Scientist: What surface does this nanobody cover on its target, the archaeal minichromosome maintenance protein MCM?

The target sequence is: MTTDFDNLMEYQNMLQNNLAKERKINKKIELLSIINQMTTGPKNIVQKEQIIIEAESKGFTEKEIESILAELKKDNIIYEPSPGYIKKK

The starting nanobody is: QVQLQESGGGLVQAGGSLRLSCTTSGFTSNRGTISWFRQAPGEEREFVGAINLKDGSTDYADSVKGRFTISRDNAKNTFYLQMNSLKTEDTAVYYCAKNLWKSISYSEAKYDYWGQGTQVTVSS

The two are predicted to dock like this:
Amino acid sequence: MTTDFDNLMEYQNMLQNNLAKERKINKKIELLSIINQMTTGPKNIVQKEQIIIEAESKGFTEKEIESILAELKKDNIIYEPSPGYIKKK
Amino acid sequence: QVQLQESGGGLVQAGGSLRLSCTTSGFTSNRGTISWFRQAPGEEREFVGAINLKDGSTDYADSVKGRFTISRDNAKNTFYLQMNSLKTEDTAVYYCAKNLWKSISYSEAKYDYWGQGTQVTVSS
Repeated sequence: MTTDFDNLMEYQNMLQNNLAKERKINKKIELLSIINQMTTGPKNIVQKEQIIIEAESKGFTEKEIESILAELKKDNIIYEPSPGYIKKK
Repeated sequence: QVQLQESGGGLVQAGGSLRLSCTTSGFTSNRGTISWFRQAPGEEREFVGAINLKDGSTDYADSVKGRFTISRDNAKNTFYLQMNSLKTEDTAVYYCAKNLWKSISYSEAKYDYWGQGTQVTVSS
């Protein structure tokens, strides 16, 4: 039988998970915006190094940048036409 | 264009020495690490050693500690792997790799830039 304390702990965990999910989605959108701004030239390509530098200046950690870029590649939103370069699909 | 190119591989007798070079070009900052990996026939690519580009700190696989040394030239675009007291089990294709992260990584999956490799063969 689940106690009232156990129910409260589960609800609190759900709230923390939802807040973390929203923050991650917001960071993903923000990094996409950075990538969009940097890929407006005729070649529509940018060095990963420059994305990392810009995102760090806006408060991203390396772990966040690496995770979001991996997700964007997995979702076919970006790809790497050559090593260390990023292009939008 | 970002490039890494290894050179200096060859045939050497056991107990001998060899120096490999990795020349880098096309990077816009002093960010990340340079690492050496090696792959013997039929084996997975394994970490050999690395140098952090910002603070110059190094780390080495236990199998090469005390025998191999990584250094960087004055122009900061060439990296050396000095291999001393070579053994037949050091025979492999040696790769230079670079990532853009602050800490040294031991996993090849964390490296974005790779050279073509240079063969080192150690004969008995």

Colleague: It covers a mostly helical patch rich in glutamates, with exposed isoleucines among them and strand and loop residues alongside. All structures and outcomes here are computer predictions, not laboratory measurements. Numbering runs sequentially along each chain, without an antibody scheme. Each variant is compared with the reference, the best design so far.

Scientist: What does Thr33Val do, in the binder's CDR1 loop?

Colleague: The prediction is essentially unchanged, so the starting design remains the reference. Thr33 has no stable contact with the target, and the variant cannot be placed reliably enough to say what valine does.

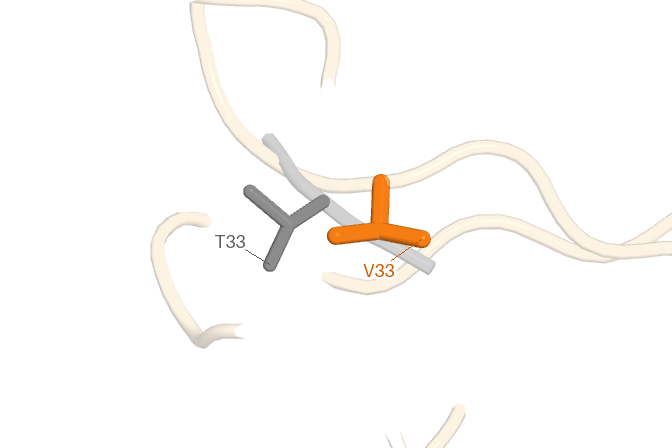
Thr33Val, with the old side chain gray and the new one orange; target residues, blue in close-ups, are too distant to appear. Only one of the repeated predictions is pictured each time, with dashes for its possible hydrogen bonds; only those that persist from model to model count as bonds in the text.

Scientist: What about Trp101Asn with Asp112Trp, both in CDR3?

Colleague: That is a predicted loss. In the reference, Trp101 rests against the target's Ile52, Glu62 and Glu66, while Asp112 forms a salt bridge with target Lys48, near the similarly charged Glu80. The variant's binding arrangement is uncertain, but giving up either a broad ring or a charge pair could be costly.

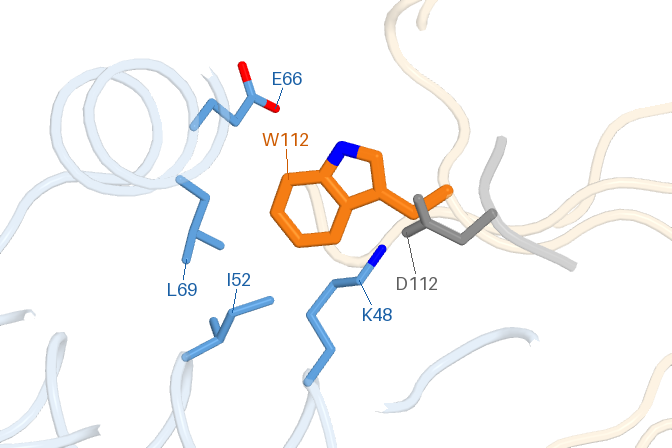
Asp112Trp with target Lys48, Ile52, Glu66 and Leu69.

Scientist: And Gly26Tyr in CDR1, together with Asp112Phe?

Colleague: This pair also gives a predicted loss. Gly26 has a backbone hydrogen bond to target Gln47, and phenylalanine cannot supply the charge that Asp112 offers target Lys48. The new contacts are unresolved, and neither replacement can be blamed individually.

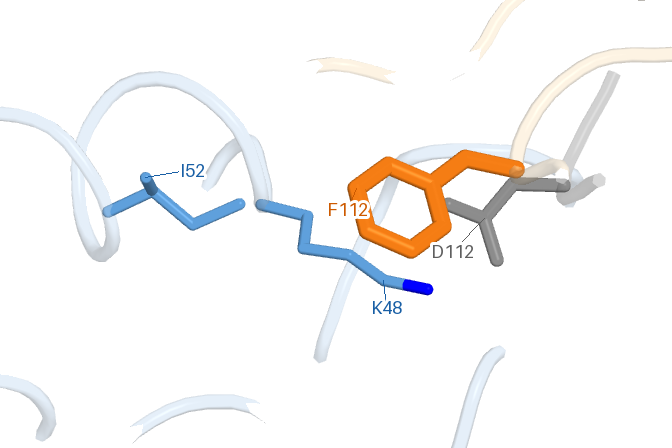
Asp112Phe beside target Lys48 and Ile52.

Scientist: How does Lys102Ser fare, in CDR3?

Colleague: It brings a predicted gain and becomes the reference. Lysine lies against target Glu62 and makes a backbone hydrogen bond to it. Serine keeps that bond and adds one through its side chain. A short, well-placed hydroxyl apparently suits this glutamate better than a long, flexible cation.

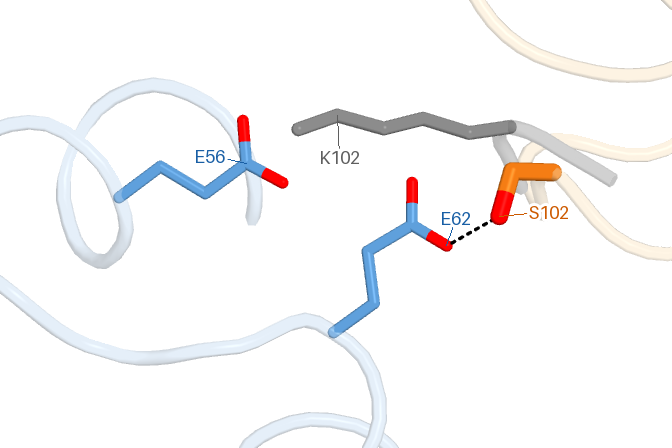
Lys102Ser with target Glu56 and Glu62.

Scientist: What comes of Phe27Lys in CDR1, plus Trp101Arg and Asp112Thr?

Colleague: A large predicted loss. Phe27 only grazes target Glu49, but Trp101 now covers the target's Ile52, Glu62, Ile65 and Glu66, and Asp112 pairs with Lys48. No dependable arrangement emerges for the variant. Arginine may be a poor substitute for a ring over isoleucines, and threonine cannot form the salt bridge.

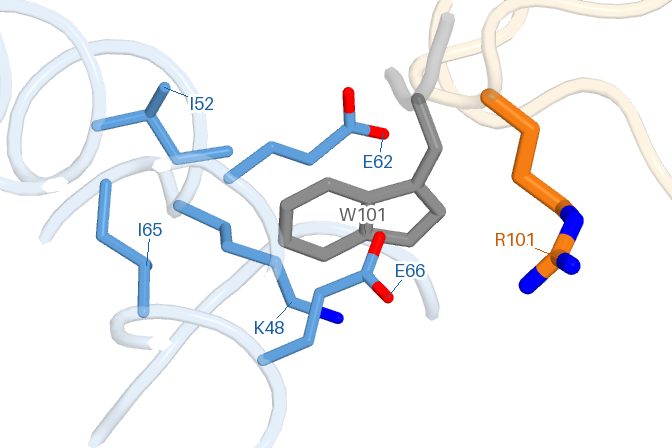
Trp101Arg among target Lys48, Ile52, Glu62, Ile65 and Glu66.

Scientist: What happens with Asn30Asp, in CDR1?

Colleague: It is about neutral and is not kept. Neither residue engages the target steadily, which may be why an extra negative charge is tolerated.

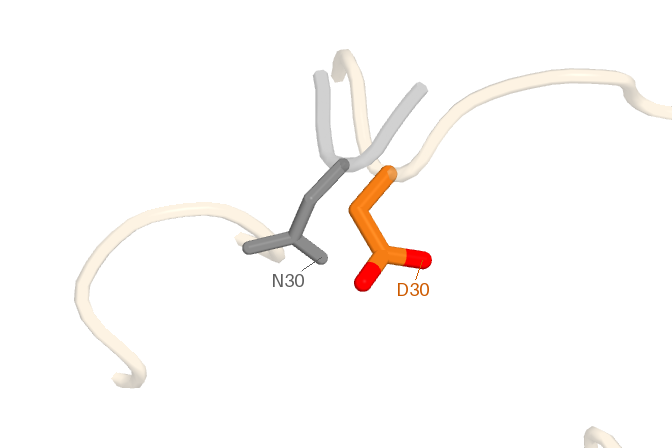
Asn30Asp, with no target residue near enough to draw.

Scientist: And Thr28Leu in CDR1, with Asn99Thr in CDR3?

Colleague: The predicted gain is large, and both enter the reference. Thr28 hydrogen-bonds to target Gln50. Leucine gives that up, keeps the backbone bond to Glu49, and nestles against the target's Gln47, Glu49, Gln50 and Ile53. Even polar side chains have carbon stretches that leucine can cover. Binder position 99 has no lasting contact before or after, so leucine is the likelier cause, though the pair does not isolate it.

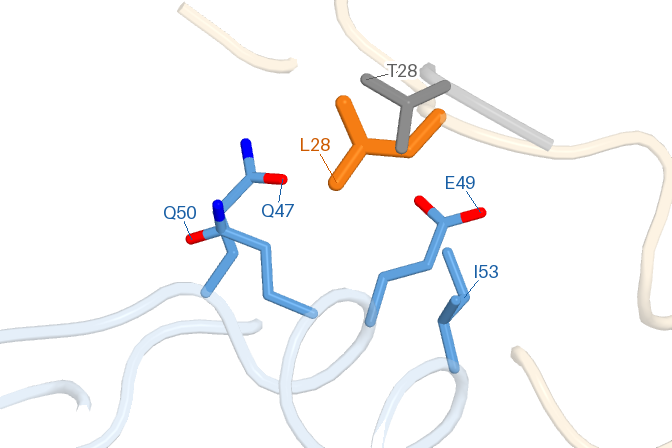
Thr28Leu with target Gln47, Glu49, Gln50 and Ile53.

Scientist: Suppose Leu28Thr is combined with Trp101Arg.

Colleague: That produces a large predicted loss. It removes the leucine that reaches target Ile53 and the tryptophan over target Ile52 and Ile65. The variant has no trustworthy placement, so reduced nonpolar packing is only an inference.

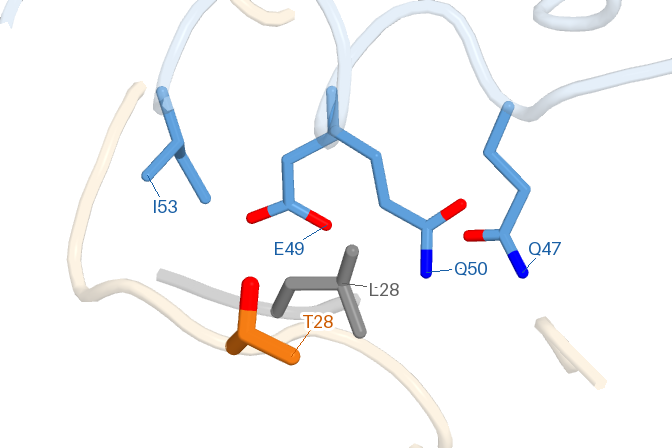
Leu28Thr beside target Gln47, Glu49, Gln50 and Ile53.

Scientist: What about Leu28Trp, Trp101Arg and Ser102Asn together?

Colleague: Again the predicted loss is large. The packing residues Leu28 and Trp101 go, along with the serine hydroxyl that bonds to target Glu62. Tryptophan might be too bulky at position 28, but the new contacts are unknown, and Trp101Arg is shared with other heavy losses.

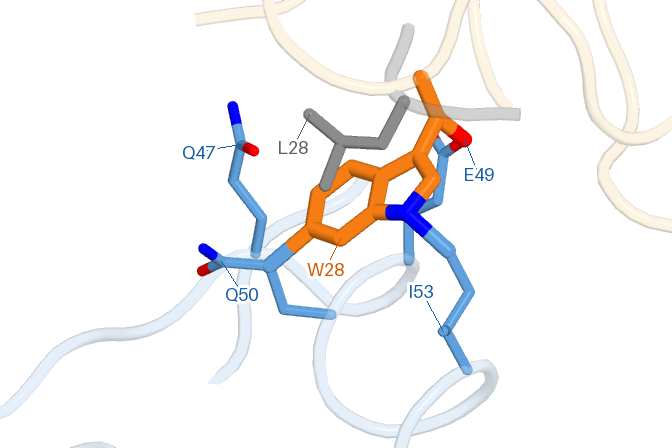
Leu28Trp with target Gln47, Glu49, Gln50 and Ile53.

Scientist: How do Trp101Phe and Asp112Ser compare with the reference?

Colleague: They amount to a predicted loss. Phenylalanine still meets the target's Ile52, Glu62 and Glu66 but no longer reaches Ile65. Serine hydrogen-bonds to target Lys48 in place of the salt bridge, and removes the like charge near Glu80. Any relief from that repulsion seems outweighed by the smaller ring, the missing charge pair, or both.

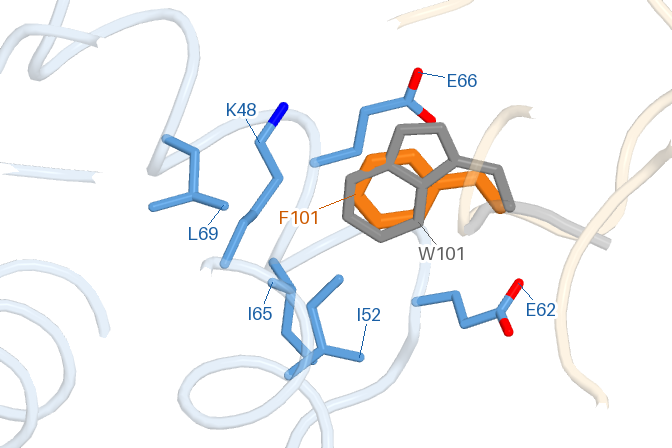
Trp101Phe among target Lys48, Ile52, Glu62, Ile65, Glu66 and Leu69.

Scientist: And Phe27Trp with Tyr113Met, the latter in CDR3?

Colleague: A large loss is predicted. Either ring at position 27 merely brushes target Glu49. Tyr113 lies on the target loop at Pro83 and Gly84, whereas methionine retains only Pro83. The binder's Leu28 also loses its backbone bond to Glu49 and its packing against Glu49 and Gln50, suggesting that the disturbance spreads beyond the replaced residues.

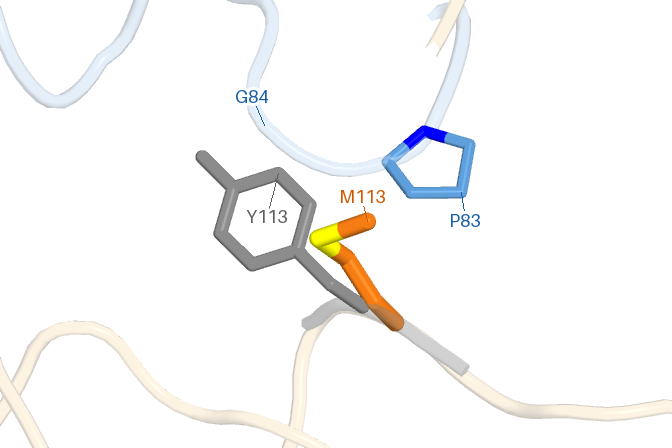
Tyr113Met beside target Pro83 and Gly84.

Scientist: What does Thr33Val do on the present reference?

Colleague: It makes no appreciable difference, and the reference stands. Neither side chain holds a target contact. A backbone hydrogen bond appears between binder Gly26 and target Gln47, without evident benefit.

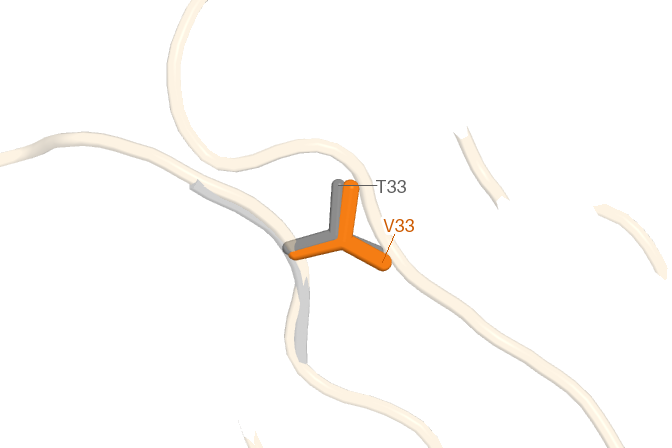
Thr33Val, with no target residue within drawing range.

Scientist: What follows from Leu28Lys with Trp101His?

Colleague: A large predicted loss, with no reliable picture of the complex. Lysine puts a charge where leucine meets target Ile53, and histidine offers a smaller, more polar ring where tryptophan covers target Ile52 and Ile65. Both sites plausibly prefer nonpolar surface despite the surrounding glutamates.

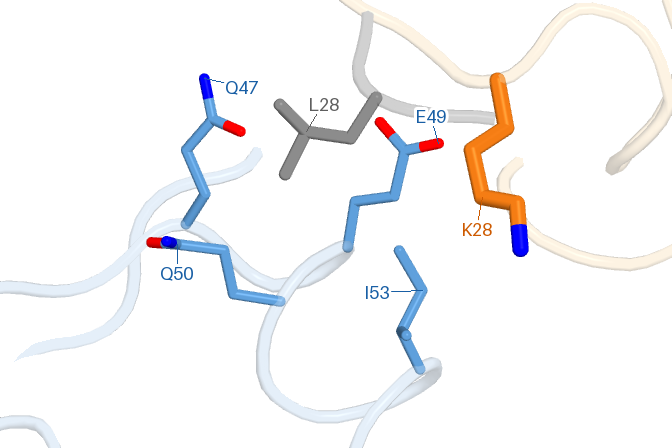
Leu28Lys, with the variant laid onto the earlier design's pose, beside target Gln47, Glu49, Gln50 and Ile53.

Scientist: And Asn30Asp on this reference?

Colleague: The prediction stays about level, so it is not adopted. As before, neither the amide nor the acid finds a steady partner on the target.

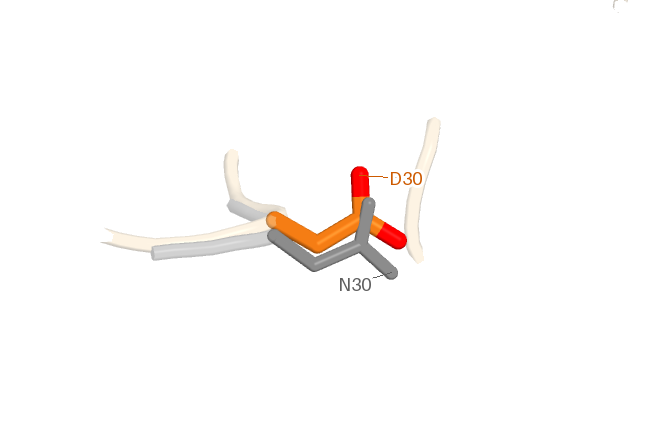
Asn30Asp, with no target residue close enough to show.

Scientist: What about the neighbouring replacements Gly26His and Phe27Ser?

Colleague: Together they cause a large predicted loss. The faint contacts of Gly26 with target Gln47 and Phe27 with target Glu49 disappear, and binder Leu28 again loses its hold on Glu49 and Gln50. Glycine's backbone freedom or phenylalanine's bulk may help shape the loop that presents leucine.

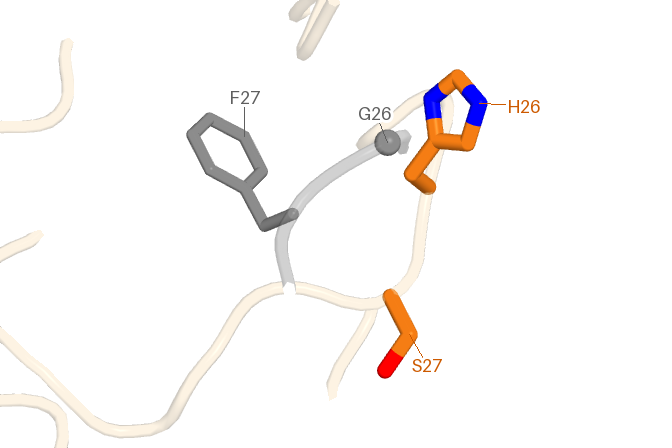
Phe27Ser and Gly26His, with the old binder laid onto the new pose and no target residue near enough to draw.

Scientist: How does the combination of Leu28Thr, Ser102Arg and, also in CDR3, Ala109Ser do?

Colleague: It shows a large predicted loss. Threonine trades leucine's packing for hydrogen bonds to target Glu49 and Gln50. Arginine keeps the backbone bond to target Glu62 and replaces serine's side-chain bond with salt bridges to Glu56 and Glu62. Position 109 has no stable contact either way. The new polar contacts apparently fail to repay what is removed, perhaps because these groups are already well satisfied by water.

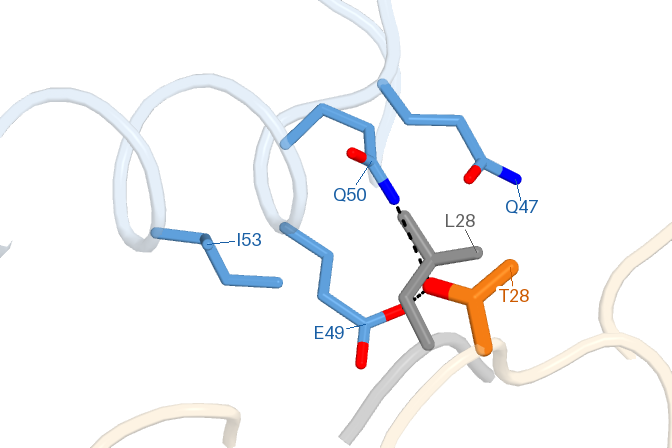
Leu28Thr with target Gln47, Glu49, Gln50 and Ile53.

Scientist: What if Asn30Asp and Thr33Val come with Asn52Lys, in CDR2?

Colleague: The result is a predicted gain, and all three join the reference. None touches the target consistently before or after, so the contacts do not explain it. The first two are neutral separately, which points to Asn52Lys or to a joint effect.

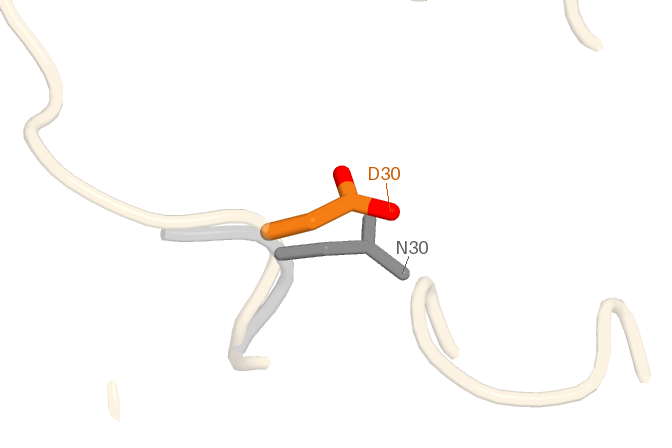
Asn30Asp, with the target too far away to be drawn.

Scientist: And Leu28Met with Tyr113Thr?

Colleague: That pair suffers a large predicted loss. Leu28 sits against the target's Gln47, Glu49 and Gln50, but methionine keeps no steady contact. Thr113 only skims target Pro83, where tyrosine covers both Pro83 and Gly84. Binder Ser29 also loses its backbone bond to Glu49, and new packing of binder Gln1 against target Tyr85 does not appear to compensate.

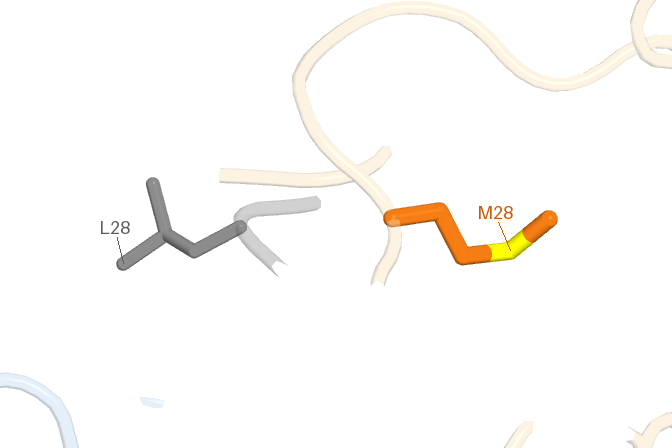
Leu28Met, with the old binder laid onto the new pose and no target residue close enough to appear.

Scientist: Which design is best overall?

Colleague: The one carrying Thr28Leu, Asn30Asp, Thr33Val, Asn52Lys, Asn99Thr and Lys102Ser. It represents a large predicted gain over the start, with moderate confidence in its modelled interface.

Its sequence is: QVQLQESGGGLVQAGGSLRLSCTTSGFLSDRGVISWFRQAPGEEREFVGAIKLKDGSTDYADSVKGRFTISRDNAKNTFYLQMNSLKTEDTAVYYCAKTLWSSISYSEAKYDYWGQGTQVTVSS

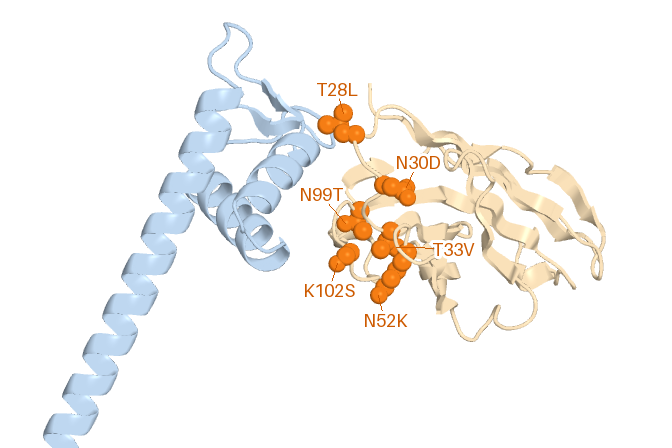
The whole final complex, with the target pale blue, the binder pale orange and side chains that differ from the start as orange spheres.

Scientist: So what does this target want from a binder?

Colleague: The predictions favor nonpolar packing within this acidic surface: leucine at binder position 28 against the target's Gln47, Glu49 and Gln50, tryptophan at 101 over Ile52 and Ile65, and tyrosine at 113 on Pro83 and Gly84. They also favor a small hydroxyl at 102 for target Glu62 and an acid at 112 for target Lys48. Among these, only the serine is supported by a single replacement; the rest are inferred from combinations. The binder's Ser29 bonds to Glu49, Leu100 lies against Lys48, Glu49 and Ile52, and Arg31 and Lys110 pair with target glutamates, though no variant tests these four.

The predictions argue against smaller or charged substitutes for Trp101, replacing Leu28 or Tyr113, removing the charge at 112, and disturbing Gly26 and Phe27. They also discourage trading packing for positive charge merely because the target is acidic.